A tryptophan in a surface loop was the landmark of this site on the ChrB C-terminal domain-containing protein from Pseudomonadota. Around it lay arginines, histidines, aspartates and a valine followed by two glycines. The binder was a helical minibinder of 67 residues.

Target sequence: MLSPGEPQAVDGAIALLDRASYQARTWATRRHLWVDRAASAWLIKRFIDPQASFLWLDSPADCPADALGFDFDLATFTHIGDRVMFEVLRASFGVGNDKGLMGLGAMVHALDVGGSFVPEAAGFEAMLGGVRQRVADDDHLMREIGAVLDSLYLHFSGESQPARGKNKEIT

Starting binder: QLSPSDVESILEDAEDRVRRSRYFFRRRGLSDAALRAFIARLVRFVARILANNDSPEVRARLRRLRQ

Nothing here was measured experimentally; structures and binding effects alike were computational predictions. Every substitution was made in the binder, on the best design so far, called the parent. At the start, binder helix 1 ran from target Arg31 and His32 to target Asp82 and Val113, while helix 2 reached target Trp34, Gly114 and Glu125.

On the first prediction, Arg19Gly+Arg20Lys made binding much weaker. Position 19 had no steady contact either way, but Arg20 had rested against target His79 and Val113 and formed a salt bridge with Asp112. Lys20 kept none of this and sat near the like charge of target Arg30. Lysine's shorter reach or glycine's tendency to loosen a helix could each have contributed.

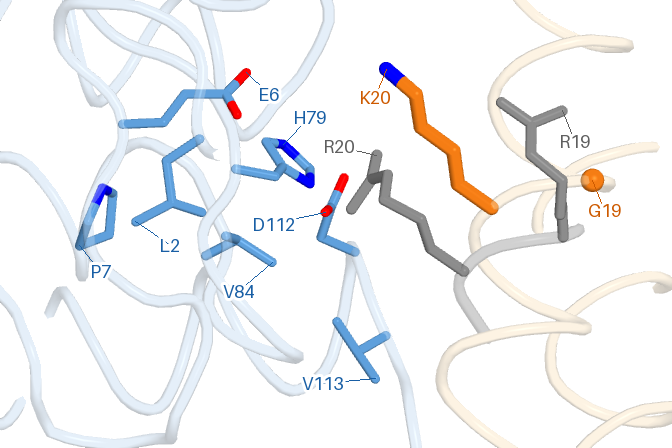
Arg19Gly+Arg20Lys near target His79, Asp112 and Val113, with old side chains gray, new ones orange and target residues blue. These views use one predicted model apiece and draw its polar contacts as dashes; the text goes by what most predictions agree on, which may be fewer bonds.

Swapping in Arg41Phe gave a far weaker predicted binder. On helix 2, Arg41 had paired with target Glu125. Phenylalanine still touched that glutamate but offered it no countercharge, a likely cost. The salt bridge from binder Arg27 to target Asp11 also disappeared.

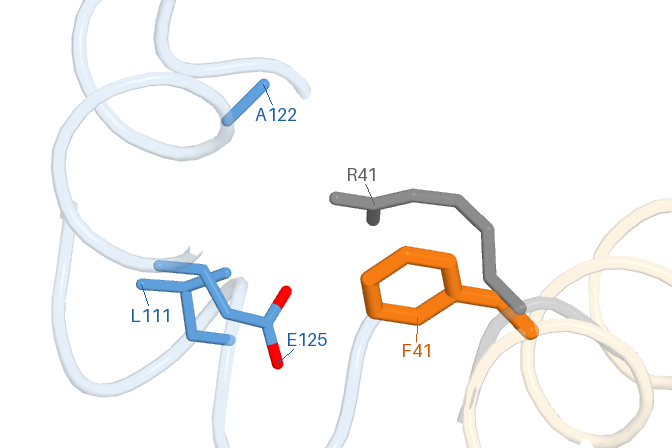
Arg41Phe beside target Leu111, Ala122 and Glu125.

The modelled grip of the Asp13Tyr+Arg19Lys mutant loosened sharply. Asp13 on helix 1 had bridged target Arg30 and Arg37, whereas tyrosine leaned on target Trp34, and binder Arg20 and Ser21 lost their packing against target Val113. Position 19 again had no steady partner, so the missing negative charge was the likelier cause, though it was not isolated.

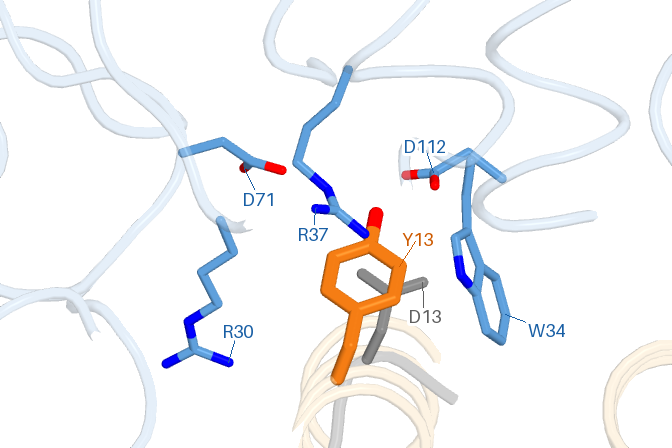
Asp13Tyr among target Arg30, Trp34 and Arg37.

The Phe38Pro mutant was predicted to engage the target far less strongly than the parent did. Phe38 had covered target Leu111, Val113 and Gly114, and the mutant could not be placed reliably. Proline removed the aromatic ring and, lacking a backbone NH, probably disturbed helix 2 as well.

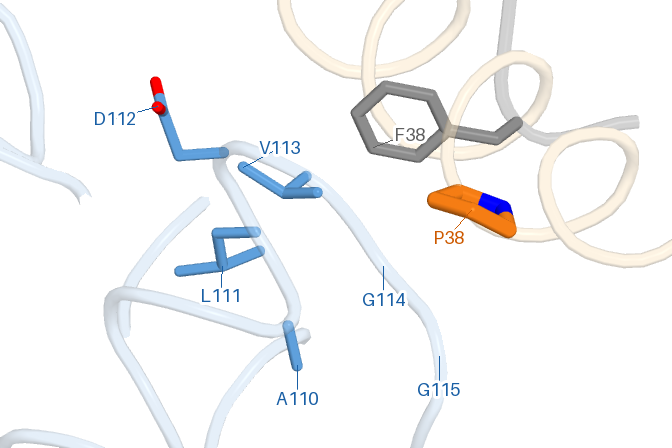
Phe38Pro beside target Leu111, Val113 and Gly114.

By calculation, Ile10Tyr+Arg19Ile made binding weaker. Ile10 had lain against target His32. Tyrosine kept that contact, reached target Trp34 and hydrogen-bonded to Arg132, while Ile19 only grazed target Pro7. These added contacts did not explain the loss.

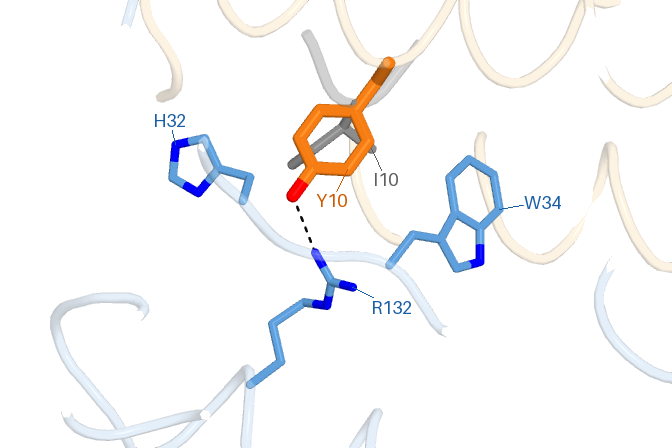
Ile10Tyr with target His32, Trp34 and Arg132.

With Phe38Met swapped in, predicted binding ended up much weaker. Methionine still met target Val113 and Gly114 but missed Leu111, and binder Arg17 lost its hydrogen bond to the backbone of target Asp112. Being hydrophobic was apparently not enough here, since a flexible chain did not stand in for the flat ring.

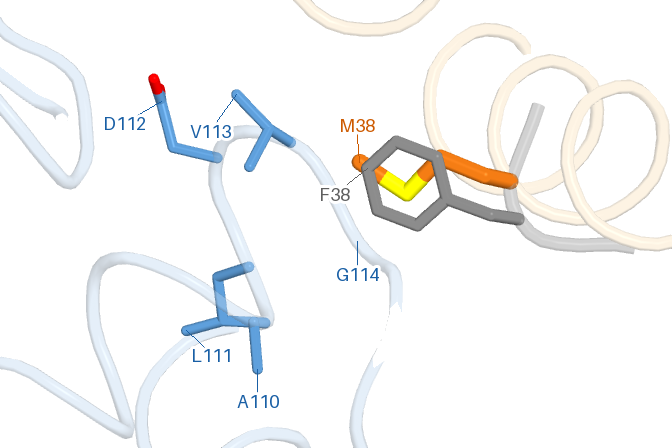
Phe38Met against the target stretch from Ala110 to Gly114.

The computed grip of the Arg17Gln mutant slackened greatly. Arg17, in the middle of helix 1, had formed a salt bridge with target Asp112 and hydrogen bonds to the backbone of Leu111 and Asp112. No dependable bound structure emerged with glutamine, which was presumably too short and, being neutral, unable to do both jobs.

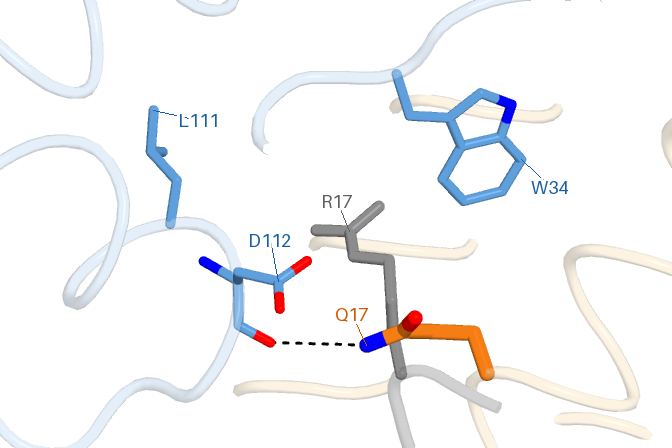
Arg17Gln near target Trp34, Leu111 and Asp112.

In the model, the Ser9Asp+Phe38Tyr mutant engaged the target much less strongly than the parent did. Ser9 had only brushed target Arg30 and Arg31, while Phe38 had sat on the patch around target Val113. The mutant's placement was uncertain. A hydroxyl might have suited that patch poorly, but the two substitutions could not be separated.

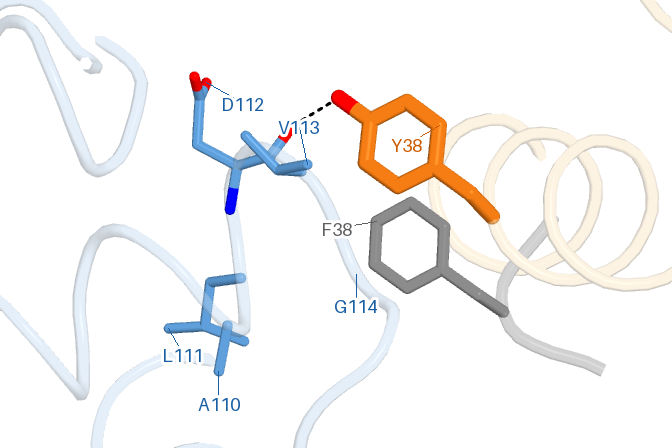
Phe38Tyr next to target Leu111, Val113 and Gly114.

Ile49Arg was predicted to make binding stronger. Ile49 on helix 2 had scarcely reached target Arg132. Arginine lay along target Trp34 and hydrogen-bonded to His32, which gave up its hydrogen bond to binder Asp6. A long side chain with a flat, cationic tip plausibly suited these aromatic neighbours. This mutant became the parent.

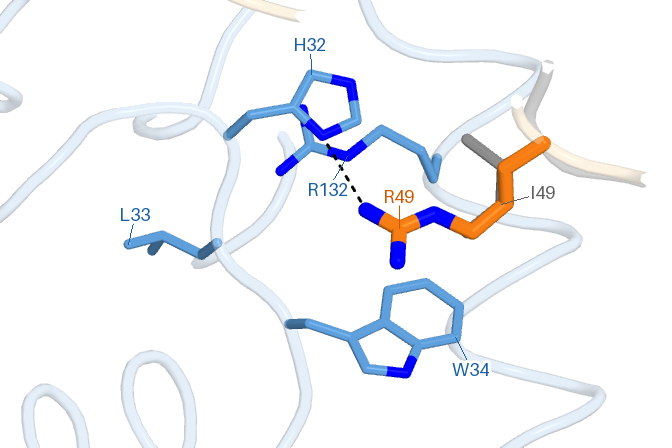
Ile49Arg with target His32, Trp34 and Arg132.

Putting in Glu12Leu yielded a stronger predicted binder. A salt bridge to target Arg30 gave way to leucine packing on that same residue, while binder Asp13 regained its pairing with it and binder Ser5 met target Asp58. Leucine may have covered the arginine's hydrocarbon stem and left its charge to Asp13. The substitution was carried forward.

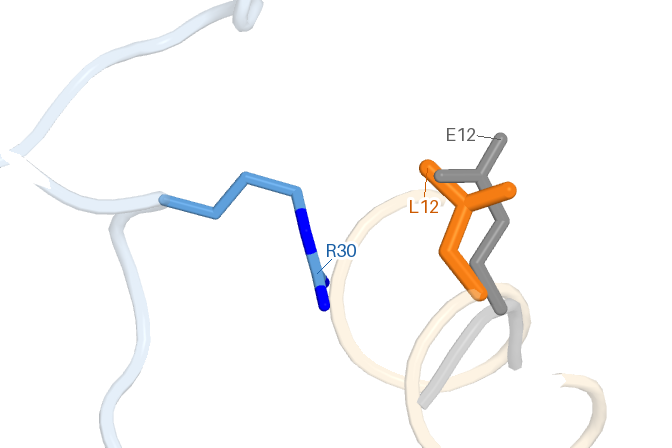
Glu12Leu beside target Arg30.

The modelled grip of the Ser9Asn+Tyr23Ile mutant tightened. Ser9 had by now been hydrogen-bonding to the backbone of target Arg31; asparagine kept that bond, added others to target Arg30 and the Asp58 backbone, and rested on Arg30. Ile23 covered target Gly81 and Asp82 as tyrosine had. New salt bridges also joined binder Asp16 to target Arg30, and binder Arg20 to target Asp36 and Asp71. The richer bonding at position 9 was an attractive explanation, but neither substitution was tried alone. Both entered the parent.

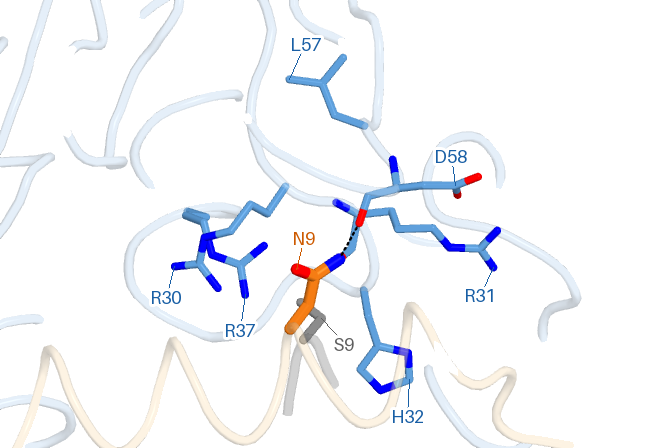
Ser9Asn among target Arg30, Arg31 and Asp58.

The Arg20Ala+Ser21Gly mutant was computed to hold the target far less strongly than this new parent did. Besides its salt bridges, Arg20 had hydrogen-bonded to target His79 and the Arg83 backbone, and Ser21 to the backbone of target Val113. Neither replacement had a side chain capable of such bonds, which probably explained why no convincing complex formed.

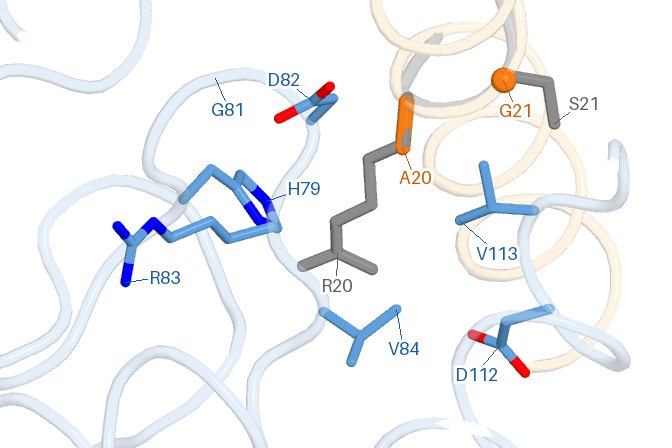
Arg20Ala+Ser21Gly laid onto the parent's pose, near target His79, Arg83 and Val113.

According to the prediction, Ser5Thr+Arg19Thr made binding much weaker. Thr5 kept serine's contact with target Asp58 and added Arg31. In this parent, however, Arg19 had hydrogen-bonded to target His79, and Thr19 did not. Binder Arg20 also lost its bridges to target Asp36 and Asp71. Two β-branched residues may have strained helix 1, though their shares were unknown.

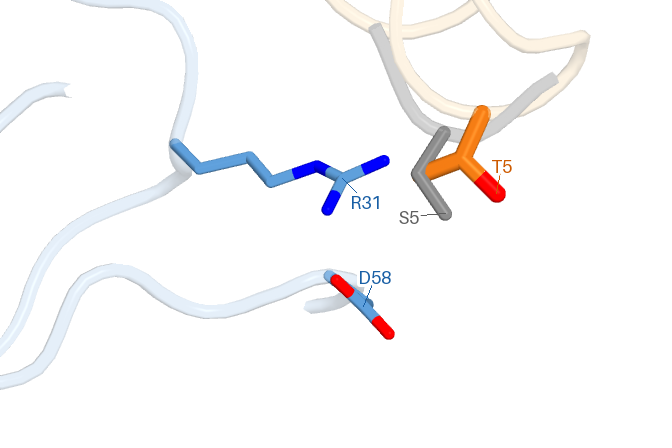
Ser5Thr near target Arg31 and Asp58.

Introducing Asn9Lys+Ile23Gln left a far weaker binder in the model. With no trustworthy placement, only the old contacts offered clues. Lysine would have traded asparagine's hydrogen-bond network for a positive charge near target Arg30 and Arg31, and glutamine would have replaced the nonpolar cover on target Gly81 and Asp82.

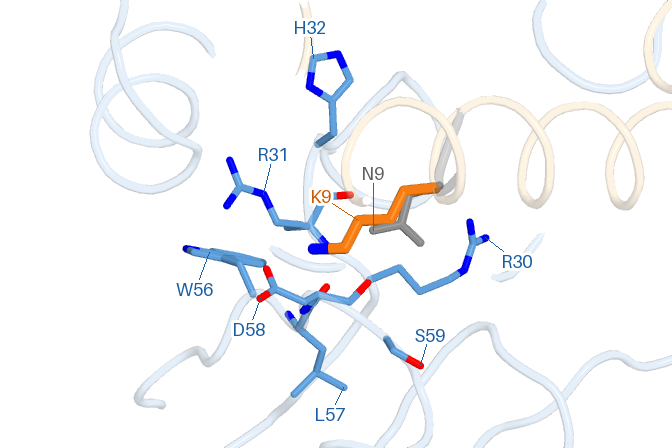
Asn9Lys laid onto the parent's pose, near target Arg30, Arg31 and Asp58.

The predicted grip of the Phe45Met mutant neither tightened nor loosened appreciably. Phe45 on helix 2 had touched target Trp34, whereas methionine found no steady partner. Binder Arg41 recovered its bridge to target Glu125, and Arg20 lost its bridge to target Asp36. The ring seemed dispensable, perhaps because binder Arg49 also covered the tryptophan. The parent was retained.

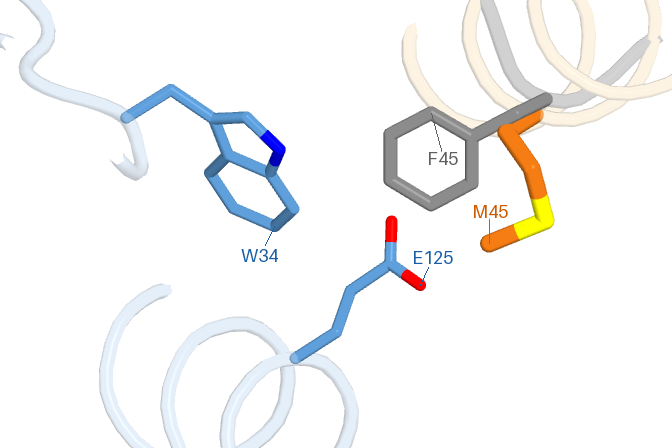
Phe45Met with target Trp34 and Glu125.

The Leu2Ile+Asp13Gln mutant was expected to engage the target far less strongly than the parent did. Leu2, in the N-terminal loop, had made only glancing contact with target His32, while Asp13 had paired with target Arg30 and Arg37 despite the nearby like charge of Asp71. The bound arrangement was unresolved. As with tyrosine at position 13, suspicion fell on the lost carboxylate, again without proof.

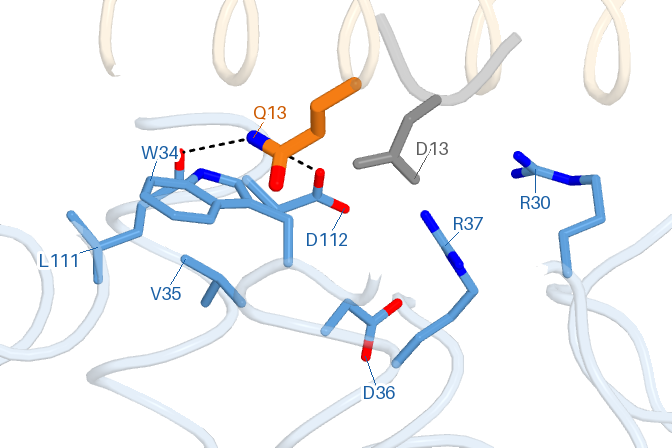
Asp13Gln among target Arg30, Asp36 and Arg37.

As computed, Phe24Tyr+Phe45Gln made binding little different. Tyr24 kept the ring's contacts with target Asp82, His109 and Gly115 but lost Val113. Gln45 exchanged packing on target Trp34 for a hydrogen bond to Glu125, and binder Arg49 lost its bond to target His32. Gains and losses may have cancelled, and neither substitution was kept.

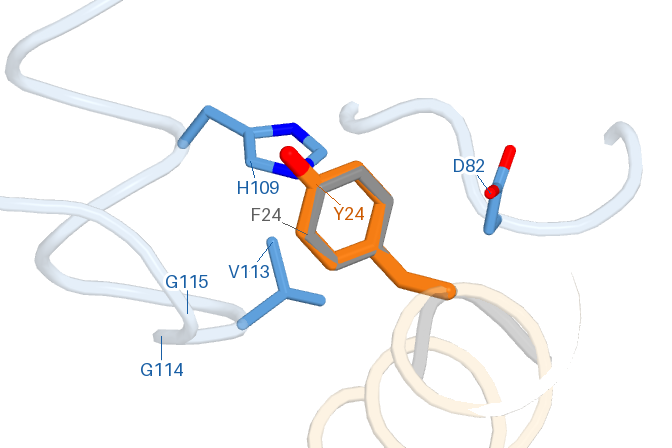
Phe24Tyr beside target Asp82, His109, Val113 and Gly115.

Swapping in Phe25Glu+Arg27Phe produced a much weaker predicted binder. Near the end of helix 1, Phe25 had lain on target Gly114 and Gly115, and Arg27 had paired with target Asp82. The mutant could not be positioned with confidence. Either mismatch might have been responsible: a charge where a ring had covered glycine backbone, or a ring where a charge had met an acid.

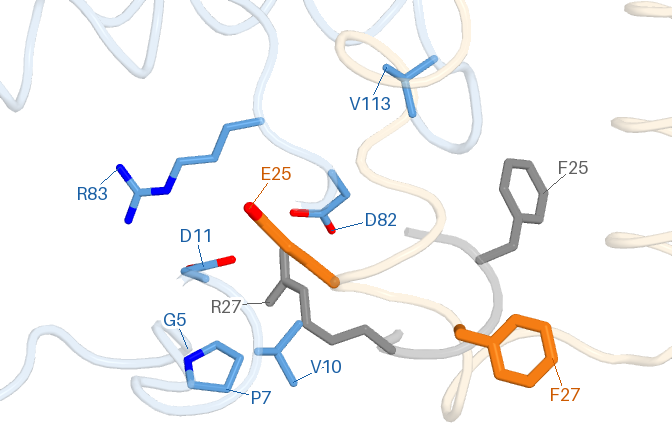
Phe25Glu+Arg27Phe laid onto the parent's pose, near target Asp11, Asp82 and Val113.

The modelled grip of the Arg20Leu mutant loosened severely. Arg20 had lain along target Asp82, Val84 and Val113 while bridging Asp36 and Asp71, and leucine gave no reliable complex. Because leucine favors helices and was the only change, the result suggested that this position needed arginine's reach and charged, hydrogen-bonding tip.

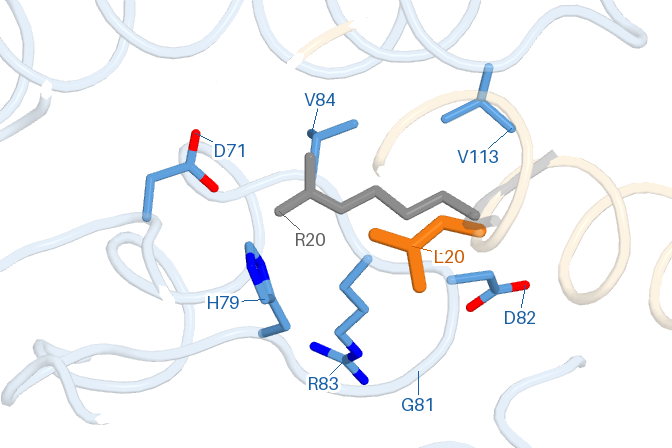
Arg20Leu laid onto the parent's pose, near target Asp71, His79 and Val84.

The best design was therefore Ser9Asn+Glu12Leu+Tyr23Ile+Ile49Arg, with a confidently modelled interface and far stronger predicted binding than the start.

Final binder: QLSPSDVENILLDAEDRVRRSRIFFRRRGLSDAALRAFIARLVRFVARRLANNDSPEVRARLRRLRQ

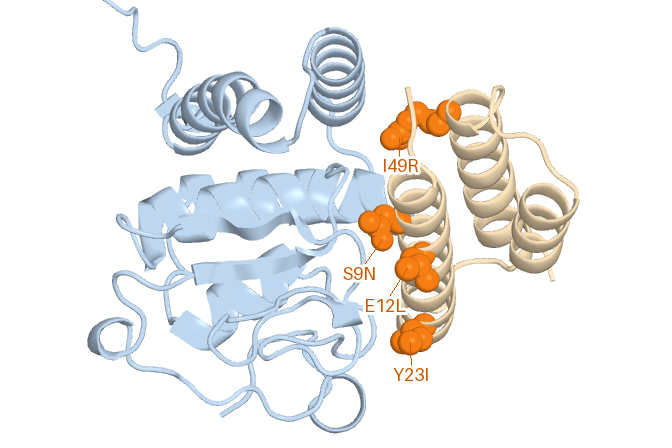
The whole final complex, with the target pale blue, the binder pale orange and side chains that differ from the start as orange spheres.

Overall, the predictions favored a helix 1 that answered the target's charges in order: Asp13 for target Arg30 and Arg37, Arg17 for target Asp112 and its neighbouring backbone, and Arg20 for target Asp36 and Asp71. They preferred nonpolar Leu12 against target Arg30, and hydrogen-bonding Asn9 together with Ile23. On helix 2 they favored Arg49 against target His32 and Trp34, and phenylalanine at 38, which joined binder Phe24 and Phe25 in covering the target's Val113 to Gly115 loop. Binder position 45 was tolerant, and 24 accepted tyrosine in the pairing tried. The predictions argued against neutralizing binder positions 13, 17, 20 or 41, against replacing the ring at 38, and against assuming that more contacts meant tighter binding.